Researcher: The target is a bacterial nuclease: MPSTTVLPAEQLYRELYRLADGVLYPSETDAPVDVLLWEVSERGALTIDALVDAFGISHQQAISEVPPEDYFEGVTETYDWQNEEERAMAERFRRMKELFFANVANPKHYWVGERNVHVFLWGRTSDGNYVILKTGIVET
The starting minibinder is: NIEELEEEFEFIKEKVEYILELKKWLMEFYRENKDDFDNEEDLEIFVMILRFVQKRYIRDKRKLKLLEFLLEKEKEEEKNQ

Backbone model:
Amino acid sequence: MPSTTVLPAEQLYRELYRLADGVLYPSETDAPVDVLLWEVSERGALTIDALVDAFGISHQQAISEVPPEDYFEGVTETYDWQNEEERAMAERFRRMKELFFANVANPKHYWVGERNVHVFLWGRTSDGNYVILKTGIVET
Amino acid sequence: NIEELEEEFEFIKEKVEYILELKKWLMEFYRENKDDFDNEEDLEIFVMILRFVQKRYIRDKRKLKLLEFLLEKEKEEEKNQ
């Protein structure tokens, strides 16, 4: 049975960090998934502008809001033609998806950029902080 | 502008539909014939094609979803002006 207890940010961060270690998000150039903890007492409220600033991304980059569930589109499926490593990666993505959405409120998903896209998925945890999944997509 | 976005949306939509059908056919072919390849090299090449088509499908699906979002945003902005 999945847990009925909602995890606070630090615990959710640690569990997602473990699942994301070594995972590659597919695009033309595969990218790691970085898991970040955003503490409101230290950084203030989370906005896409605050993240753009924190990562030194140009504010002139296009910002597109994308449905939160689409972050995991195409990465959680397993197929019989995949090798063991590919199937394990899909299962880790599936577990990350389940864990993330079970433990956050008001998830937000953003693409920043056009050819080298910074991808952010975040949500608010029960203790009022945020957990962020960051990756990249290359679209040429 | 809305017209350009609608044209691009329809183009990508048709492409996604085509790629999805190709992907389905290739996966069914694999399932039915994986043990009948003449050698392991030919099987490995076929699997490489499956990986390519799957990545292409993911990429084009992402583009279609972005275009859908941009169209909704543009139509909402025009309506409010």
How does it sit?

Modeller: All structures and binding outcomes here are predictions, with no experimental data behind them. The binder uses two helices. The first meets the target's Tyr79–Trp81 loop. The second runs from that loop, past several acidic side chains, to the target's strand residues Trp111, Ile137, Ser64 and Glu65.

Researcher: Binder Tyr30 touches target Asp80 and Trp81, while Arg51 and Arg59 form salt bridges with target Glu86 and Glu28. Could Tyr30Pro + Arg51Lys + Arg59Glu boost predicted binding?

Modeller: No, it likely reduces binding sharply. No reliable pose emerges. Proline may disrupt the first helix and glutamate may repel the acidic surface, but their effects can't be separated.

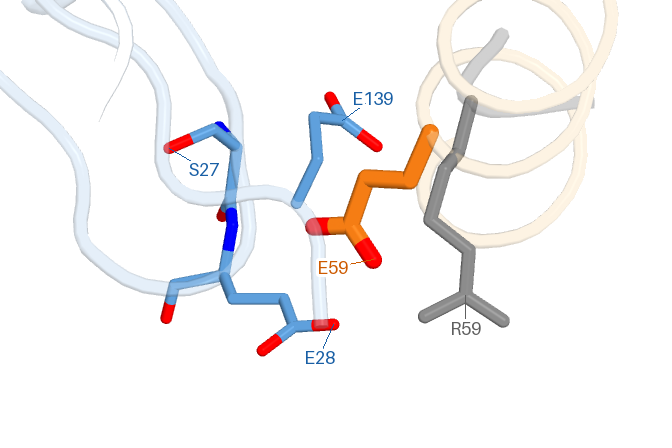
Arg59Glu near target Ser27, Glu28 and Glu139, with the old side chain gray, the new one orange and target residues blue. Here and below, any dashes link polar atoms that lie close in one sampled model; the description keeps to bonds found in a majority of the models.

Researcher: Binder Leu50 and Gln54 both lean on target Trp81, and Gln54 also on Tyr79. Is Leu50Glu + Gln54Ala likely to make the binder stickier?

Modeller: No, likely far less sticky. The binder can't be placed with confidence. Adding charge and removing bulk probably leaves those rings poorly covered.

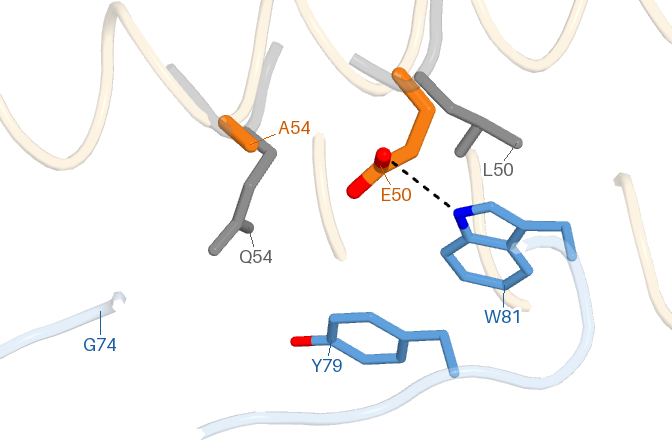
Leu50Glu + Gln54Ala with target Gly74, Tyr79 and Trp81.

Researcher: Binder Arg59 also touches target Glu139. Arg62 hydrogen-bonds to the target's Pro26 backbone and lies against its Trp111 and Ile137. Would Arg59Asp + Arg62Tyr be expected to bind less well?

Modeller: Yes, less well, as modelled. Tyr62 keeps the hydrophobic contacts and hydrogen-bonds to target Tyr25 instead. Asp59 sits near the target's Glu28 and Glu139, so repulsion plausibly contributes.

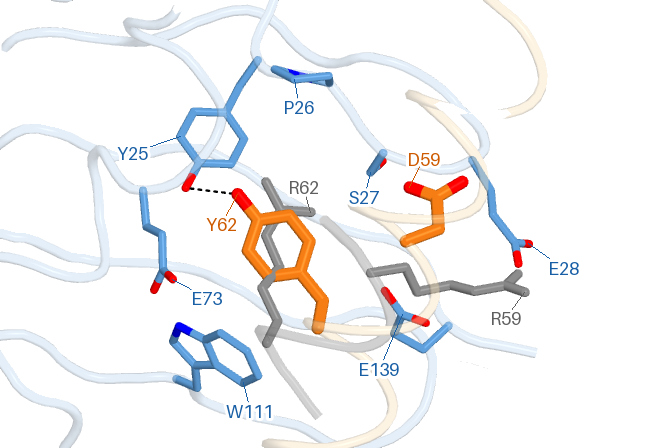
Arg59Asp + Arg62Tyr amid target Tyr25, Pro26, Glu28, Trp111 and Glu139.

Researcher: Binder Arg51 rests on target Trp81 while pairing with Glu86. Is Arg51Asn alone likely to harm binding?

Modeller: Yes, likely harmful. Asn51 hydrogen-bonds to both residues, but the salt bridge goes, and binder Gln54 leaves Trp81. A short, neutral side chain seems a poor substitute here.

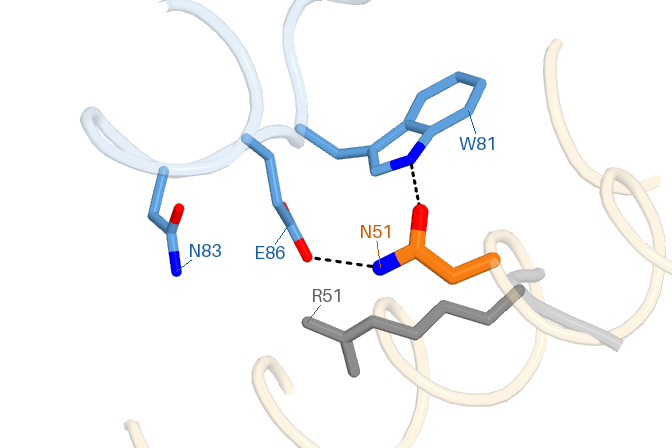
Arg51Asn beside target Trp81, Asn83 and Glu86.

Researcher: Binder Lys55 engages target Asp30 and the Ser27 backbone, between Tyr30 at the Trp81 loop and Arg62 at Trp111. Could Tyr30Leu + Lys55Arg + Arg62Ala boost predicted binding?

Modeller: No, it likely weakens binding greatly, leaving no dependable pose. Alanine can't replace arginine's reach, though any of these swaps could contribute.

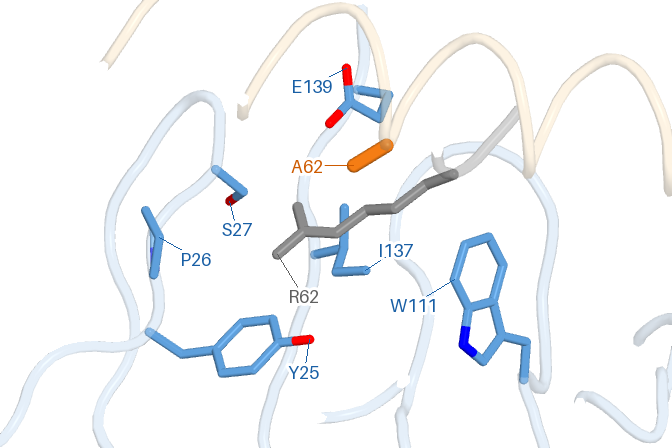
Arg62Ala near target Pro26, Trp111, Ile137 and Glu139.

Researcher: Binder Lys23 hydrogen-bonds to target Tyr79, and Lys61 forms a salt bridge with target Glu73. Is Lys23Arg + Lys61Leu likely to be stickier?

Modeller: Yes, likely stickier, and it becomes the best design so far. Arg23 keeps the hydrogen bond, and Leu61 nestles against Glu73. Nonpolar contact may serve as well as that charge pair, but neither swap can be credited alone.

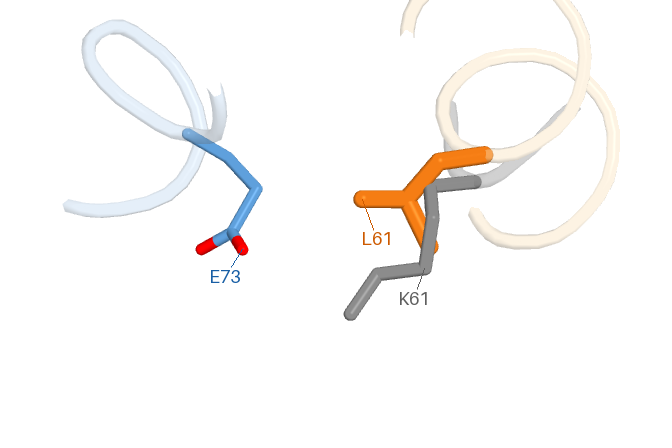
Lys61Leu beside target Glu73.

Researcher: Binder Leu50 lies against target Trp81. Would Leu50Ala be expected to bind less well than the best design so far?

Modeller: Yes, the prediction is weaker. Ala50 still reaches Trp81, but binder Met27 slips off it. A methyl group probably covers too little of the ring.

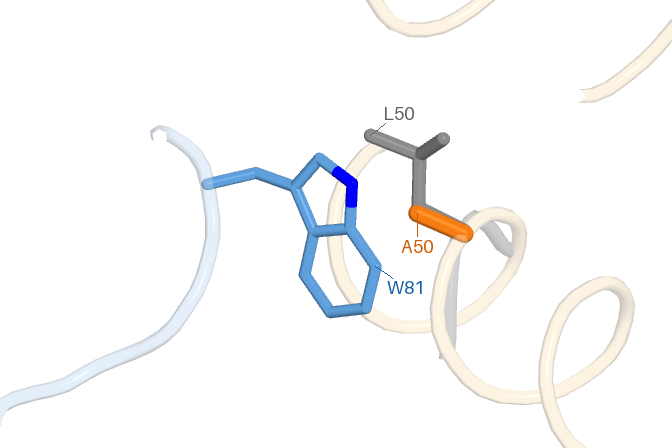
Leu50Ala beside target Trp81.

Researcher: Binder Lys65 touches target Asp70. Is Leu50Glu + Lys65Ile, which also changes the Trp81 contact, likely to be harmful?

Modeller: Yes, likely very harmful, with no trustworthy placement. Both mutants carrying Glu50 lose their pose, suggesting that an acid beside Trp81 is unwelcome. Ile65's share is unknown.

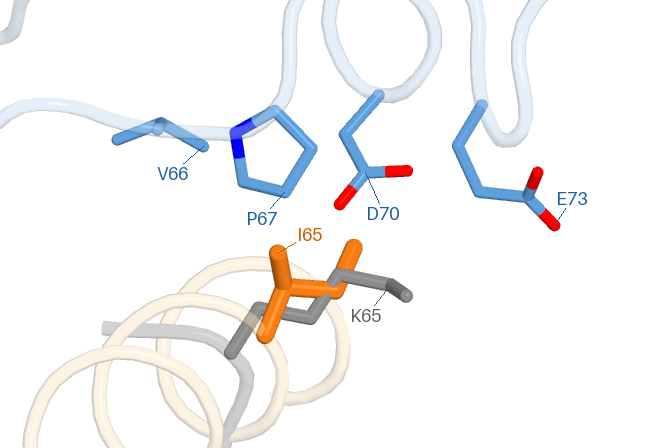
Lys65Ile near target Val66, Pro67, Asp70 and Glu73.

Researcher: Binder Glu21, on the first helix, has no lasting target contact. Could Glu21Arg boost predicted binding?

Modeller: No, binding likely stays level, and the swap isn't kept. Arg21 finds no steady partner either, so positive charge apparently needs proper placement.

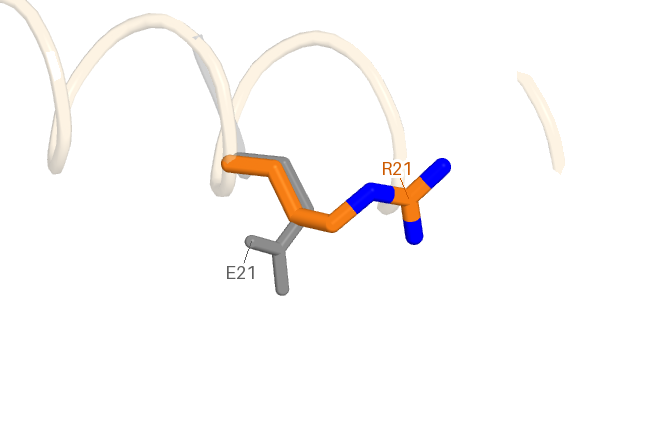
Glu21Arg, with no target residue close enough to draw.

Researcher: Binder Met27 touches target Tyr79 and Trp81. Is Met27Tyr likely to be stickier?

Modeller: No, likely less sticky. Tyr27 touches Trp81 and hydrogen-bonds to target Asp80 but leaves Tyr79, and binder Arg59 loses its bridge to target Glu28. Flexible methionine may fit this loop better than a rigid ring.

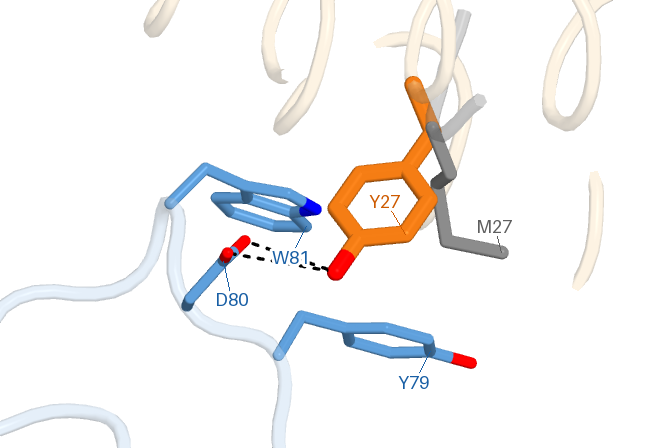
Met27Tyr with target Tyr79, Asp80 and Trp81.

Researcher: Binder Arg51 pairs with target Glu86, Ile58 touches target Gly74, and Leu61 touches target Glu73. Would Arg51Pro + Ile58Leu + Leu61Phe be expected to bind less well?

Modeller: No, it is predicted to bind better and becomes the best design so far. Leu58 adds contact with target Pro26, Phe61 adds target Asp70, and binder Tyr57 now hydrogen-bonds to Glu73. Pro51 touches target Trp81 but gives up the salt bridge, and binder Met27 and Gln54 leave that ring. The broader contact around positions 57–61 may outweigh those losses.

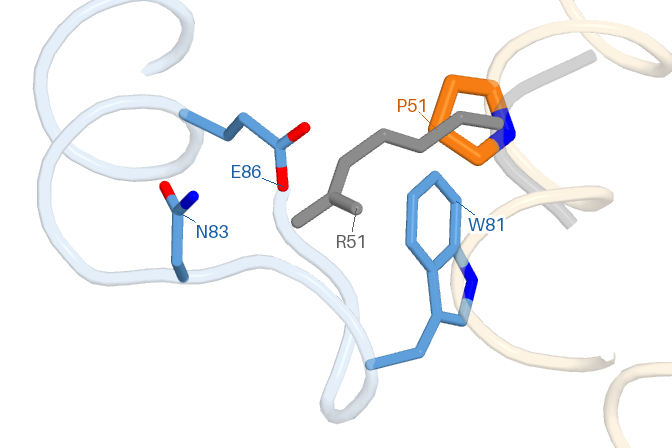
Arg51Pro near target Trp81, Asn83 and Glu86.

Researcher: Binder Lys65 now pairs with target Asp70 and touches Trp111, while Leu50 stays on target Trp81. Is Leu50Ala + Lys65Arg likely to be harmful?

Modeller: Yes, likely harmful. Both positions keep their partners, and binder Phe46 gains contact with Trp81. Ala50 is the likelier cause, given its earlier effect alone.

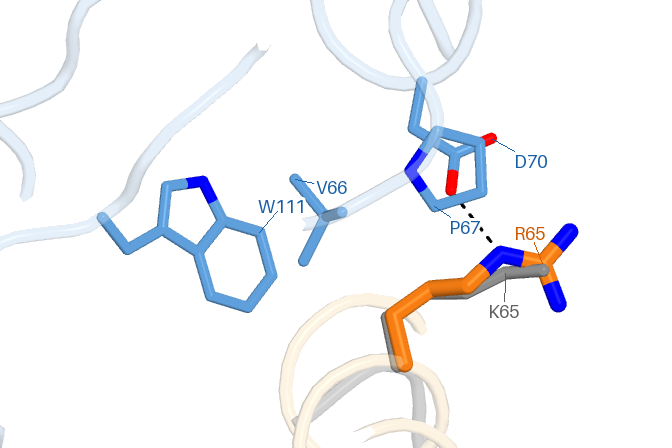
Lys65Arg with target Val66, Pro67, Asp70 and Trp111.

Researcher: Binder Met27 touches target Tyr79, Leu50 touches Trp81, and Phe69 lies across target Ser64 and Glu65. Could Met27Trp + Leu50Thr + Phe69Tyr boost predicted binding?

Modeller: No, it likely reduces binding. Every partner remains and Trp27 adds Trp81, so the contacts don't explain it. A smaller residue at 50 and a ring at 27 do echo earlier losses.

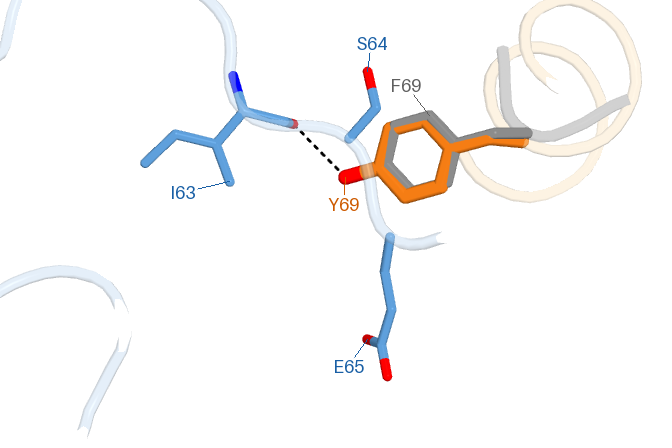
Phe69Tyr beside target Ile63, Ser64 and Glu65.

Researcher: Binder Tyr30 rests on target Asp80 and Trp81 and now hydrogen-bonds to the Asp80 backbone. Is Tyr30Phe likely to be stickier?

Modeller: No, likely about unchanged, so tyrosine stays. Phe30 touches both residues without the hydrogen bond, suggesting the hydroxyl adds little.

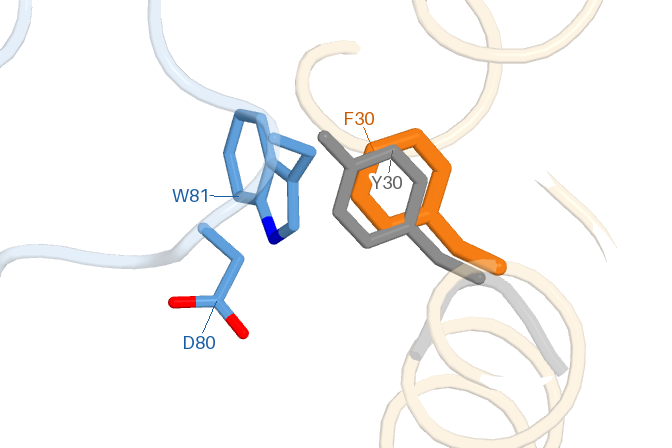
Tyr30Phe with target Asp80 and Trp81.

Researcher: Binder Tyr57 hydrogen-bonds to target Glu73, and Arg62 now adds a salt bridge with target Glu139 to its other contacts. Would Tyr57Lys + Arg62Glu be expected to bind less well?

Modeller: Yes, far less well, with no convincing predicted pose. Glu62 would bring negative charge toward Glu139 and a backbone carbonyl, although losing the Tyr57 ring could matter too.

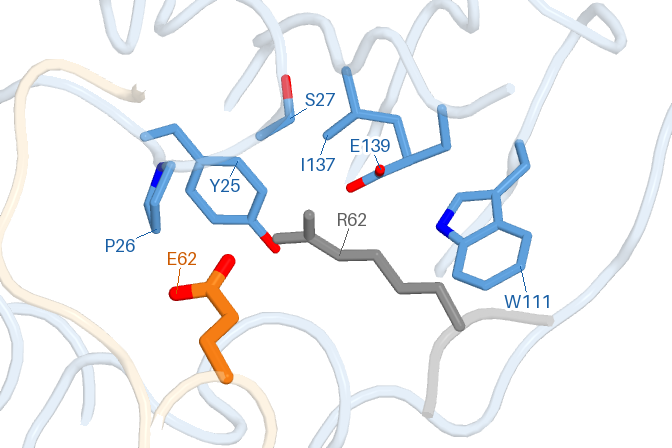
Arg62Glu, overlaid on the earlier design's pose, near target Pro26, Trp111, Ile137 and Glu139.

Researcher: Binder Pro51 touches target Trp81. Is Pro51Arg likely to be harmful?

Modeller: No, likely beneficial, giving a new best design so far. The salt bridge with target Glu86 returns, and binder Met27 regains Trp81. Arginine probably suits a helix better too. This implies the earlier gain came from Leu58, Phe61 or both, despite the proline.

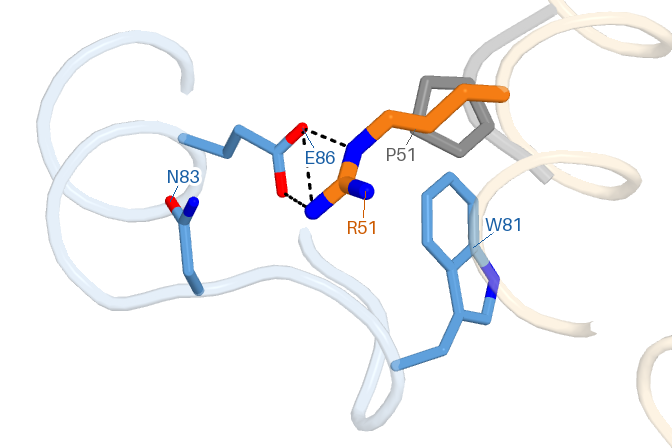
Pro51Arg beside target Trp81, Asn83 and Glu86.

Researcher: Binder Leu50 touches target Trp81, and Arg59 touches target Glu139. Could Leu50Met + Arg59Glu boost predicted binding?

Modeller: No, it likely reduces binding. Met50 keeps its contact, while Glu59 puts like charge near Glu139. Repulsion would fit all the mutants with an acid at 59, though each carries other swaps.

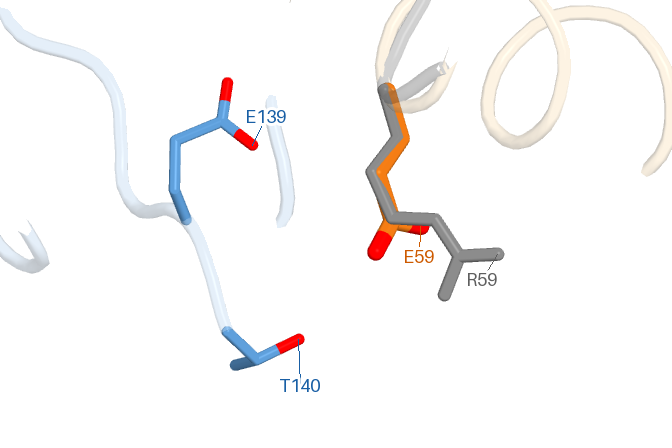
Arg59Glu near target Glu139 and Thr140.

Researcher: Which design is best overall?

Modeller: The one carrying Lys23Arg + Ile58Leu + Lys61Phe relative to the start. It has a confident modelled interface and is predicted to bind far better: NIEELEEEFEFIKEKVEYILELRKWLMEFYRENKDDFDNEEDLEIFVMILRFVQKRYLRDFRKLKLLEFLLEKEKEEEKNQ

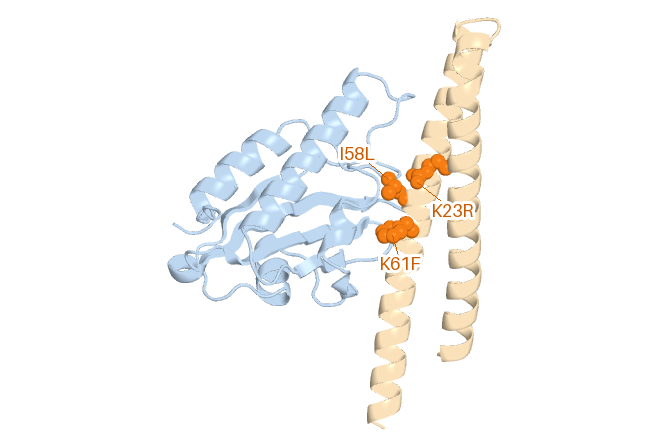
The final complex, with the target pale blue, the binder pale orange and side chains that differ from the start as orange spheres.

Researcher: What does this target want from a binder?

Modeller: The predictions favor nonpolar cover for the target's Tyr79–Trp81 loop, from binder Met27, Leu50 and an aromatic ring at 30. Along the second helix, they favor Leu58 against target Pro26 and Gly74, together with Phe61 against Asp70 and Glu73, supported by Tyr57.

They also favor long, positive side chains facing the target's acids, most clearly Arg51 at Glu86. The best design retains Lys55 at target Asp30, Lys65 at Asp70, and Arg59 and Arg62 at Glu139, with Arg62 also reaching Trp111 and Ile137.

They argue against shrinking Leu50, putting a ring at 27 or proline at 51, and, on evidence from combined swaps, removing Arg62 or placing acids at 50, 59 or 62.